User: My starting design is a 75-residue minibinder: QRITAEEYYDILEENGLPYWYGEDDDESLAEYERKLRLFERVMRRYERYLDEQARRNYEAFERYLRRRIRRLRRR

Its target is the rodent UPF0235 protein C15orf40 homolog: MPKKAGATSKGKNQTKEPETPPPPTGPVATDSKGFVTIAIHAKPGSKQNAVTDLNTEAVGVAIAAPPSEGEANAELCRYLSKVLDLRKSDVVLDKGGKSREKVVKLLASTTPEEVLEKLRTEAEKK

Computed backbone of the complex, before any changes:
Amino acid sequence: MPKKAGATSKGKNQTKEPETPPPPTGPVATDSKGFVTIAIHAKPGSKQNAVTDLNTEAVGVAIAAPPSEGEANAELCRYLSKVLDLRKSDVVLDKGGKSREKVVKLLASTTPEEVLEKLRTEAEKK
Amino acid sequence: QRITAEEYYDILEENGLPYWYGEDDDESLAEYERKLRLFERVMRRYERYLDEQARRNYEAFERYLRRRIRRLRRR
Repeated sequence: MPKKAGATSKGKNQTKEPETPPPPTGPVATDSKGFVTIAIHAKPGSKQNAVTDLNTEAVGVAIAAPPSEGEANAELCRYLSKVLDLRKSDVVLDKGGKSREKVVKLLASTTPEEVLEKLRTEAEKK
Repeated sequence: QRITAEEYYDILEENGLPYWYGEDDDESLAEYERKLRLFERVMRRYERYLDEQARRNYEAFERYLRRRIRRLRRR
């Protein structure tokens, strides 16, 4: 039996959510198939891996590997899998193999909010 | 006045140099020699102003191009 059954229905709705989903904003979004995607500005050839920036357009990521497809792209995905507490196989490069502007796709069940919080926490490390 | 690693990559992009290189490219010796010549010409005016990280990245890319040229000449 519910303990709060007397919660009034006088407030027609306590819904703070908009009637339509807001347009996607920020560097972490959901694609049309429901996968979470991250817009990345990659900074290869760095001394250490780090989340350096959280901008509205992209997440800046320093990568401790040279700027090559076989090294920096793999290191980016491996590093993000650690930051996001996901299996390496669940973090894949979707776009930008030969570009600093990349999109990473997450194959695991997660939300943009959870991903942003983990990226923010990593960015605050010293 | 220092040129950061990000500014170094911007300079490469603005001058049509690939800053993101693939190990599997089937480019000819002539193409790698052309890339090295362009790289040296572009970087001549910036080389002494690179910060430490930019200099390491500059030197690593130069070594990459020279290694590919050496490999292709041995054929």

How does the design sit?

Reply: A binder loop nestles W20 among target residues including P44, P67, A72 and K102, while neighboring Y21 hydrogen-bonds to target P67, backbone to backbone. On binder helix 1, E6, D10 and E13 form salt bridges with target R100. Helix 3 lies along target G45, S46 and K47. All structures and binding outcomes here are predictions, untested by experiment.

User: What does D10K/W20Y do?

Reply: It is expected to be a much weaker binder. No reliable placement emerges to show new contacts. Lysine may repel target R100, which aspartate attracted, and tyrosine may underfill tryptophan's pocket. The start remains the baseline.

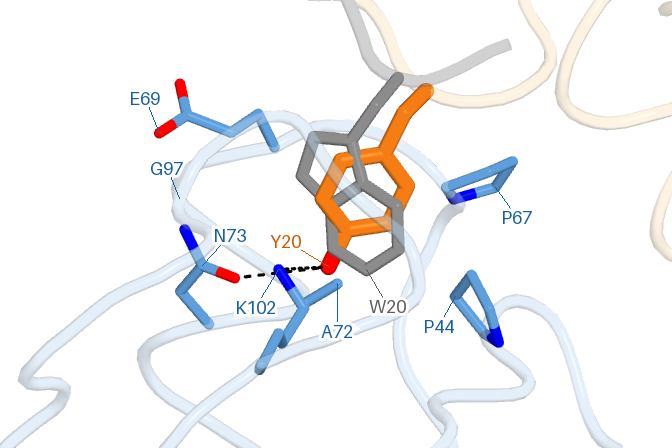
Binder W20Y near target P44, P67 and K102, with the old side chain gray, the new orange and target residues blue. These views use one predicted model apiece and draw its polar contacts as dashes; the discussion ignores those that don't recur across predictions.

User: And D10E/Y21V?

Reply: Much weaker binding is predicted, with no dependable pose. Glutamate keeps the charge facing target R100 but lengthens its reach, while branched valine might distort the loop against target P67 and S68. Either substitution could be responsible.

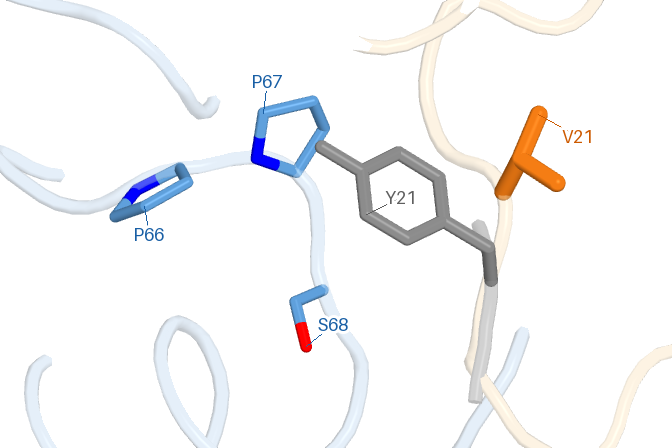
Binder Y21V beside target P66, P67 and S68.

User: What about Q53R?

Reply: This design is expected to be a stronger binder and becomes the baseline. Glutamine hydrogen-bonded to target S46. The longer arginine lies against target K43, G45 and S46 and bonds to the P44 backbone, while binder A60 gains contact with target P66. These gains apparently outweigh losing binder E6's hydrogen bond and the D10 and E13 salt bridges.

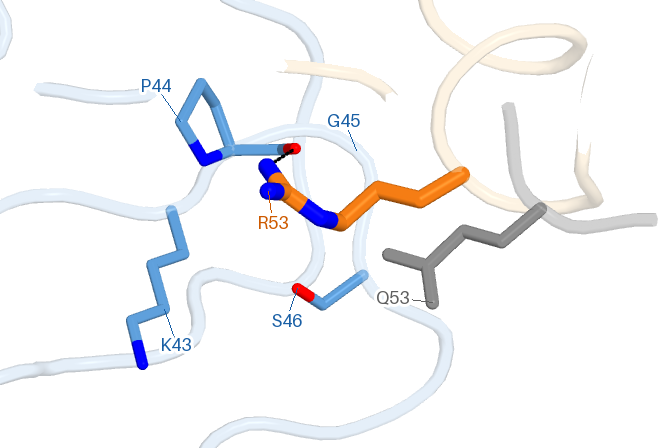
Binder Q53R with target K43, P44, G45 and S46.

User: How does Y21F/N57L fare?

Reply: The prediction is a far weaker binder. Binder F21 keeps tyrosine's contacts. L57 rests against target P44, G45 and P67 but cannot make asparagine's hydrogen bond to the P44 backbone, a plausible cause that this pair doesn't isolate.

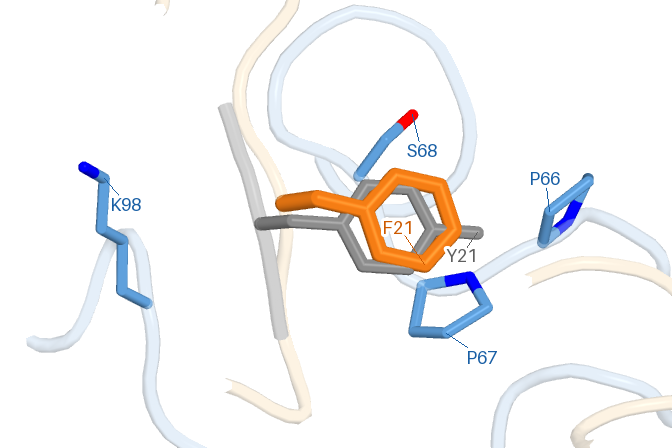
Binder Y21F near target P67, S68 and K98.

User: W20F/R56H?

Reply: Expect a much weaker binder, with its placement uncertain. Phenylalanine lacks the ring NH that let binder W20 bond to target G97, and histidine may fall short of the target G45 backbone, which R56 reached.

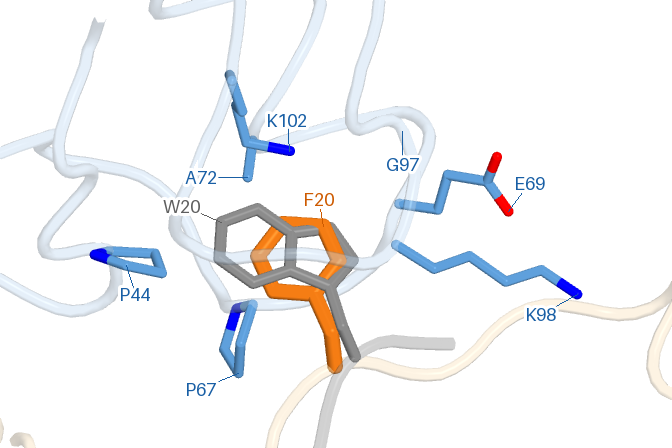
Binder W20F among target P44, P67, G97 and K102.

User: What happens with E13K/R56Y?

Reply: Predicted binding is stronger, so both join Q53R in the baseline. Binder position 56 trades its bond to target G45 and contact with K47 for packing against G45 and P66, surfaces that suit an aromatic ring. Position 13 has no lasting contact before or after, so tyrosine seems the likelier contributor, though neither is tested alone.

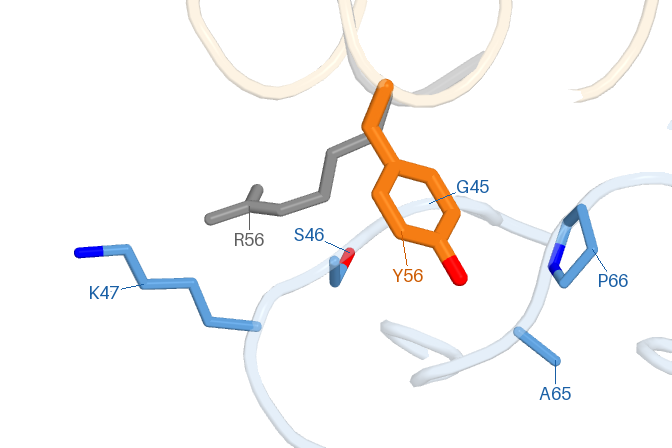
Binder R56Y beside target G45, K47 and P66.

User: And E23P/N57H?

Reply: That is expected to be a far weaker binder, and its pose is unresolved. Binder E23 had no stable partner, but proline could constrain its loop. Histidine may disrupt N57's bond to target P44.

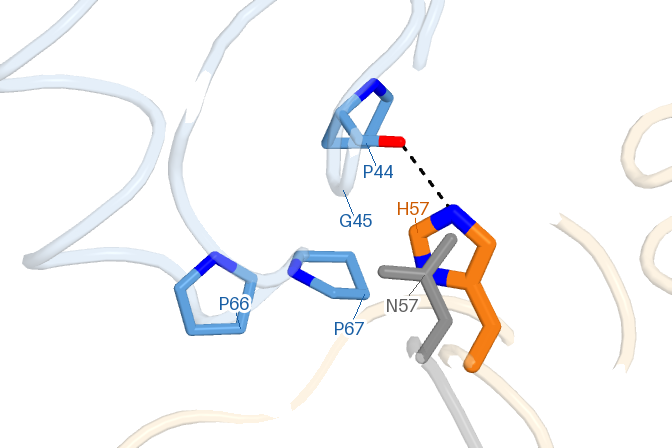
Binder N57H near target P44, G45 and P67.

User: What about N57H alone?

Reply: It too is predicted to bind much more weakly, again without a reliable pose. Compact asparagine probably fits between the target's P44 backbone and P67 in a way the bulkier ring cannot.

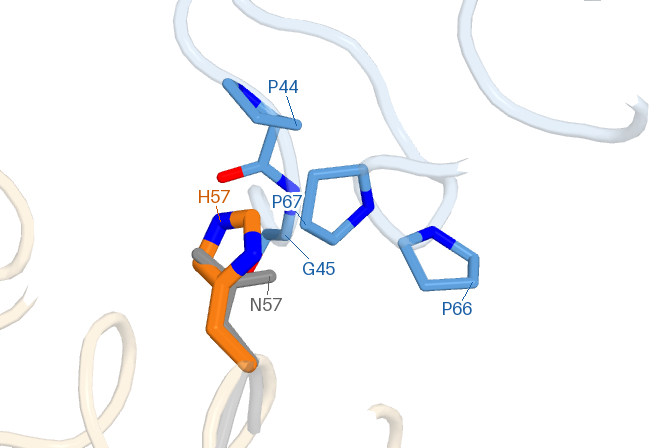
Binder N57H overlaid on the earlier design's pose, beside target P44 and P67.

User: How about Y9Q/R53H?

Reply: A stronger binder is expected, and both substitutions enter the baseline. Binder H53 bonds to the backbone of target G45 instead of P44 and still touches S46. Q9 rests against target R100 as tyrosine did, while binder D10 regains its salt bridge and E6 adds a backbone hydrogen bond there. Slimmer glutamine may let helix 1 settle around that arginine.

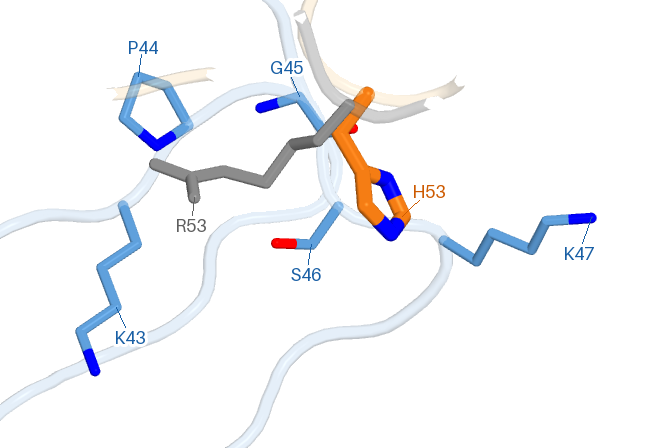
Binder R53H with target P44, G45 and S46.

User: D10R/E52D?

Reply: Modelled binding is far weaker. Two salt bridges disappear: binder R10 loses hold of target R100, and D52 still touches target K47 but no longer pairs with its charge. Charge reversal and shortened reach could both contribute.

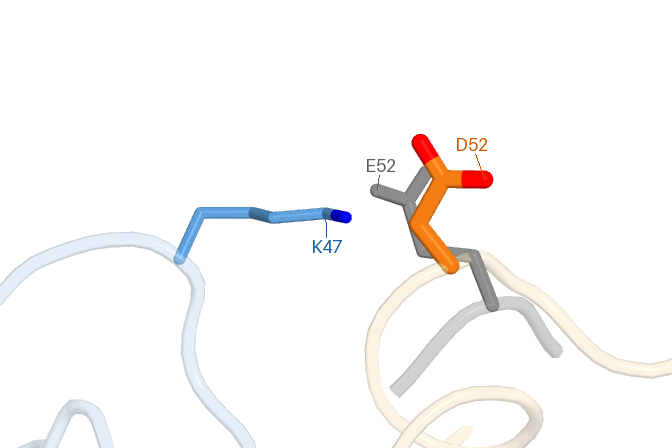
Binder E52D beside target K47.

User: What does E6I/A60P give?

Reply: It gives a much weaker predicted binder with no trustworthy placement. Isoleucine cannot reproduce binder E6's side-chain bond to target H41, and proline may kink helix 3 where alanine met target P66.

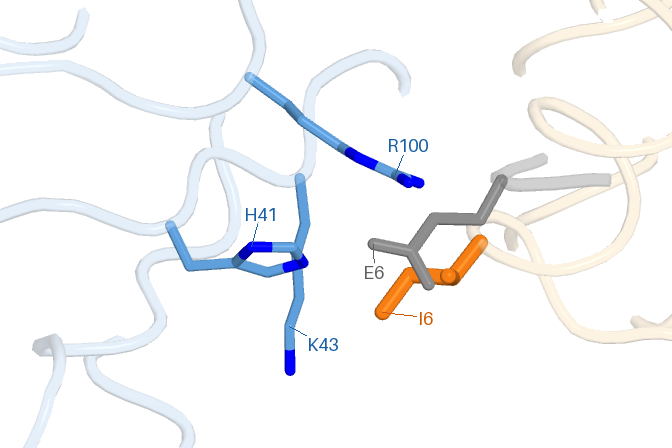
Binder E6I near target H41, K43 and R100.

User: And W20Y by itself?

Reply: This is expected to be a much weaker binder. In the baseline, W20 fills its pocket and hydrogen-bonds to target N73. Tyrosine yields no convincing pose, suggesting that the pocket needs the larger double ring.

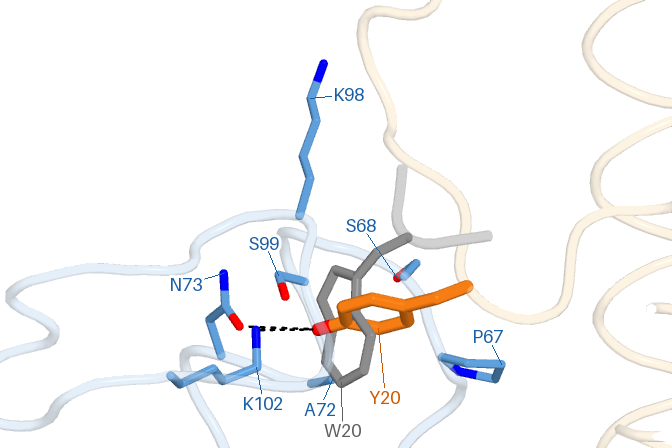
Binder W20Y among target P67, A72, N73 and K102.

User: Y21F/E23M?

Reply: Far weaker binding is predicted, with the new contacts uncertain. Binder Y21, against target P67 and S68, loses its hydroxyl. E23 touched target G70 and sat near the like-charged E71, so removing its charge might have helped. The contacts don't explain this result.

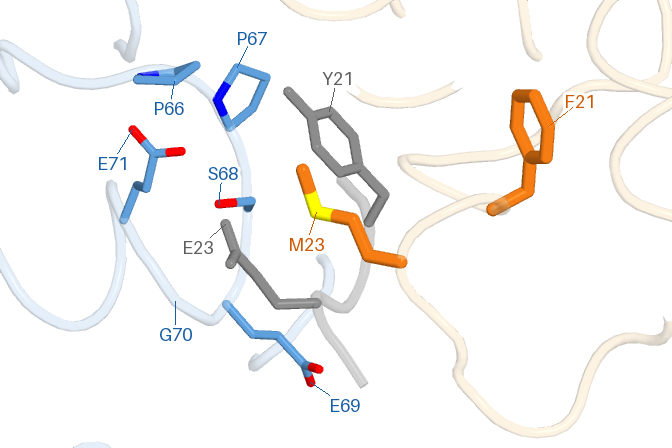
Binder Y21F/E23M overlaid on the earlier design's pose, near target P67, S68, G70 and E71.

User: What about Q9Y/E23A?

Reply: The expected result is a much weaker binder. Y9 still meets target R100, while A23 only grazes target E69. Binder Y19 and H53 lose their bonds to the target backbone, perhaps through a shift that either substitution could cause.

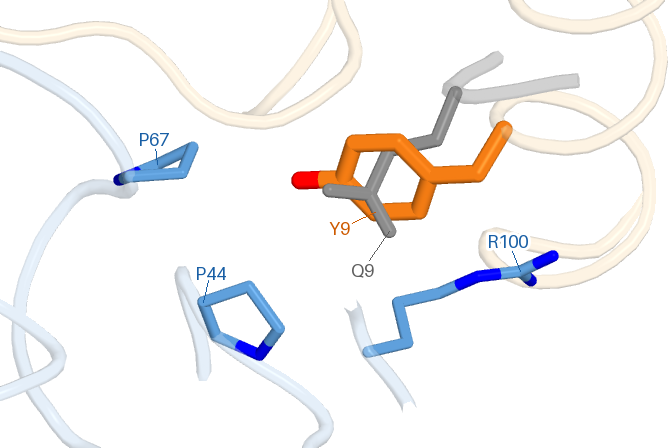
Binder Q9Y near target P44, P67 and R100.

User: How does Q9E/G22Y do?

Reply: It is predicted to bind far more weakly and finds no clear pose. Glutamate might seem suited to Q9's place beside target R100. Binder G22 only brushed target E69 and K98, but tyrosine could crowd that space or hinder the loop's turn. Their effects cannot be separated.

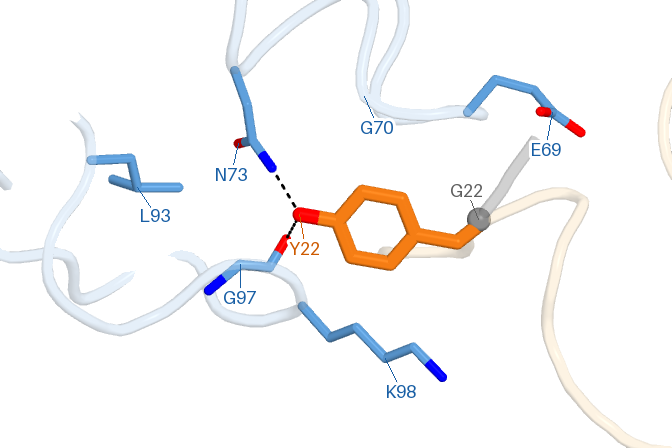
Binder G22Y near target E69, G70 and K98.

User: And Q9Y alone?

Reply: Restoring tyrosine is expected to make a much weaker binder. It still contacts target R100, but binder E6's backbone bond and D10's salt bridge to that residue vanish. This supports a role for glutamine itself, probably in leaving its neighbors room.

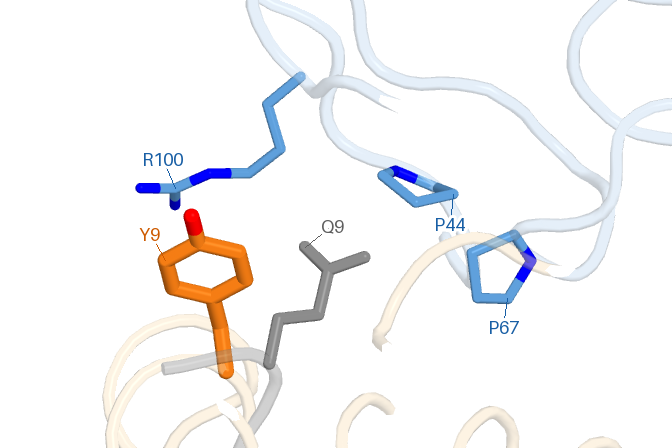
Binder Q9Y with target P44, P67 and R100.

User: Which design comes out best, and what does this target want?

Reply: Y9Q/E13K/Q53H/R56Y is expected to be a far stronger binder than the start: QRITAEEYQDILKENGLPYWYGEDDDESLAEYERKLRLFERVMRRYERYLDEHARYNYEAFERYLRRRIRRLRRR

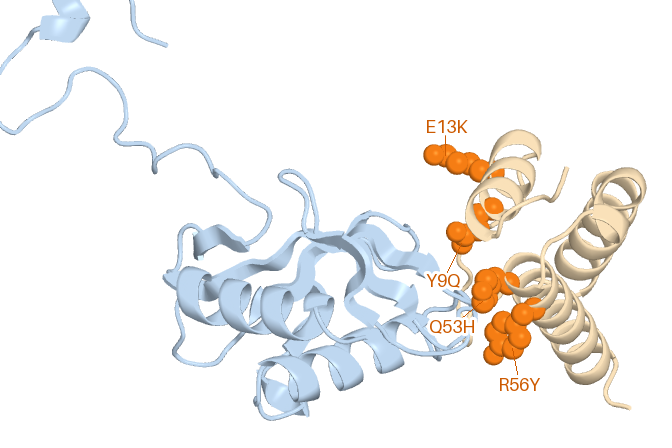
The final complex, with the target pale blue, the binder pale orange and side chains changed from the start as orange spheres.

The predictions favor a binder loop with tryptophan at 20 filling the pocket and Y21 pairing its backbone with target P67 and E69. Around target R100, they favor acidic E6 and D10, with glutamine rather than tyrosine at 9. On helix 3, they favor hydrogen-bonding H53 and N57 along the target's P44–G45 backbone, aromatic Y56 against target P66, and E52 reaching target K47.

They argue most directly against a smaller ring at binder position 20, histidine at 57 and restoring tyrosine at 9. Positive charge at 10, bulk at 22, proline at 60 and replacing Y21 or E23 also look risky, though that evidence comes only from paired substitutions.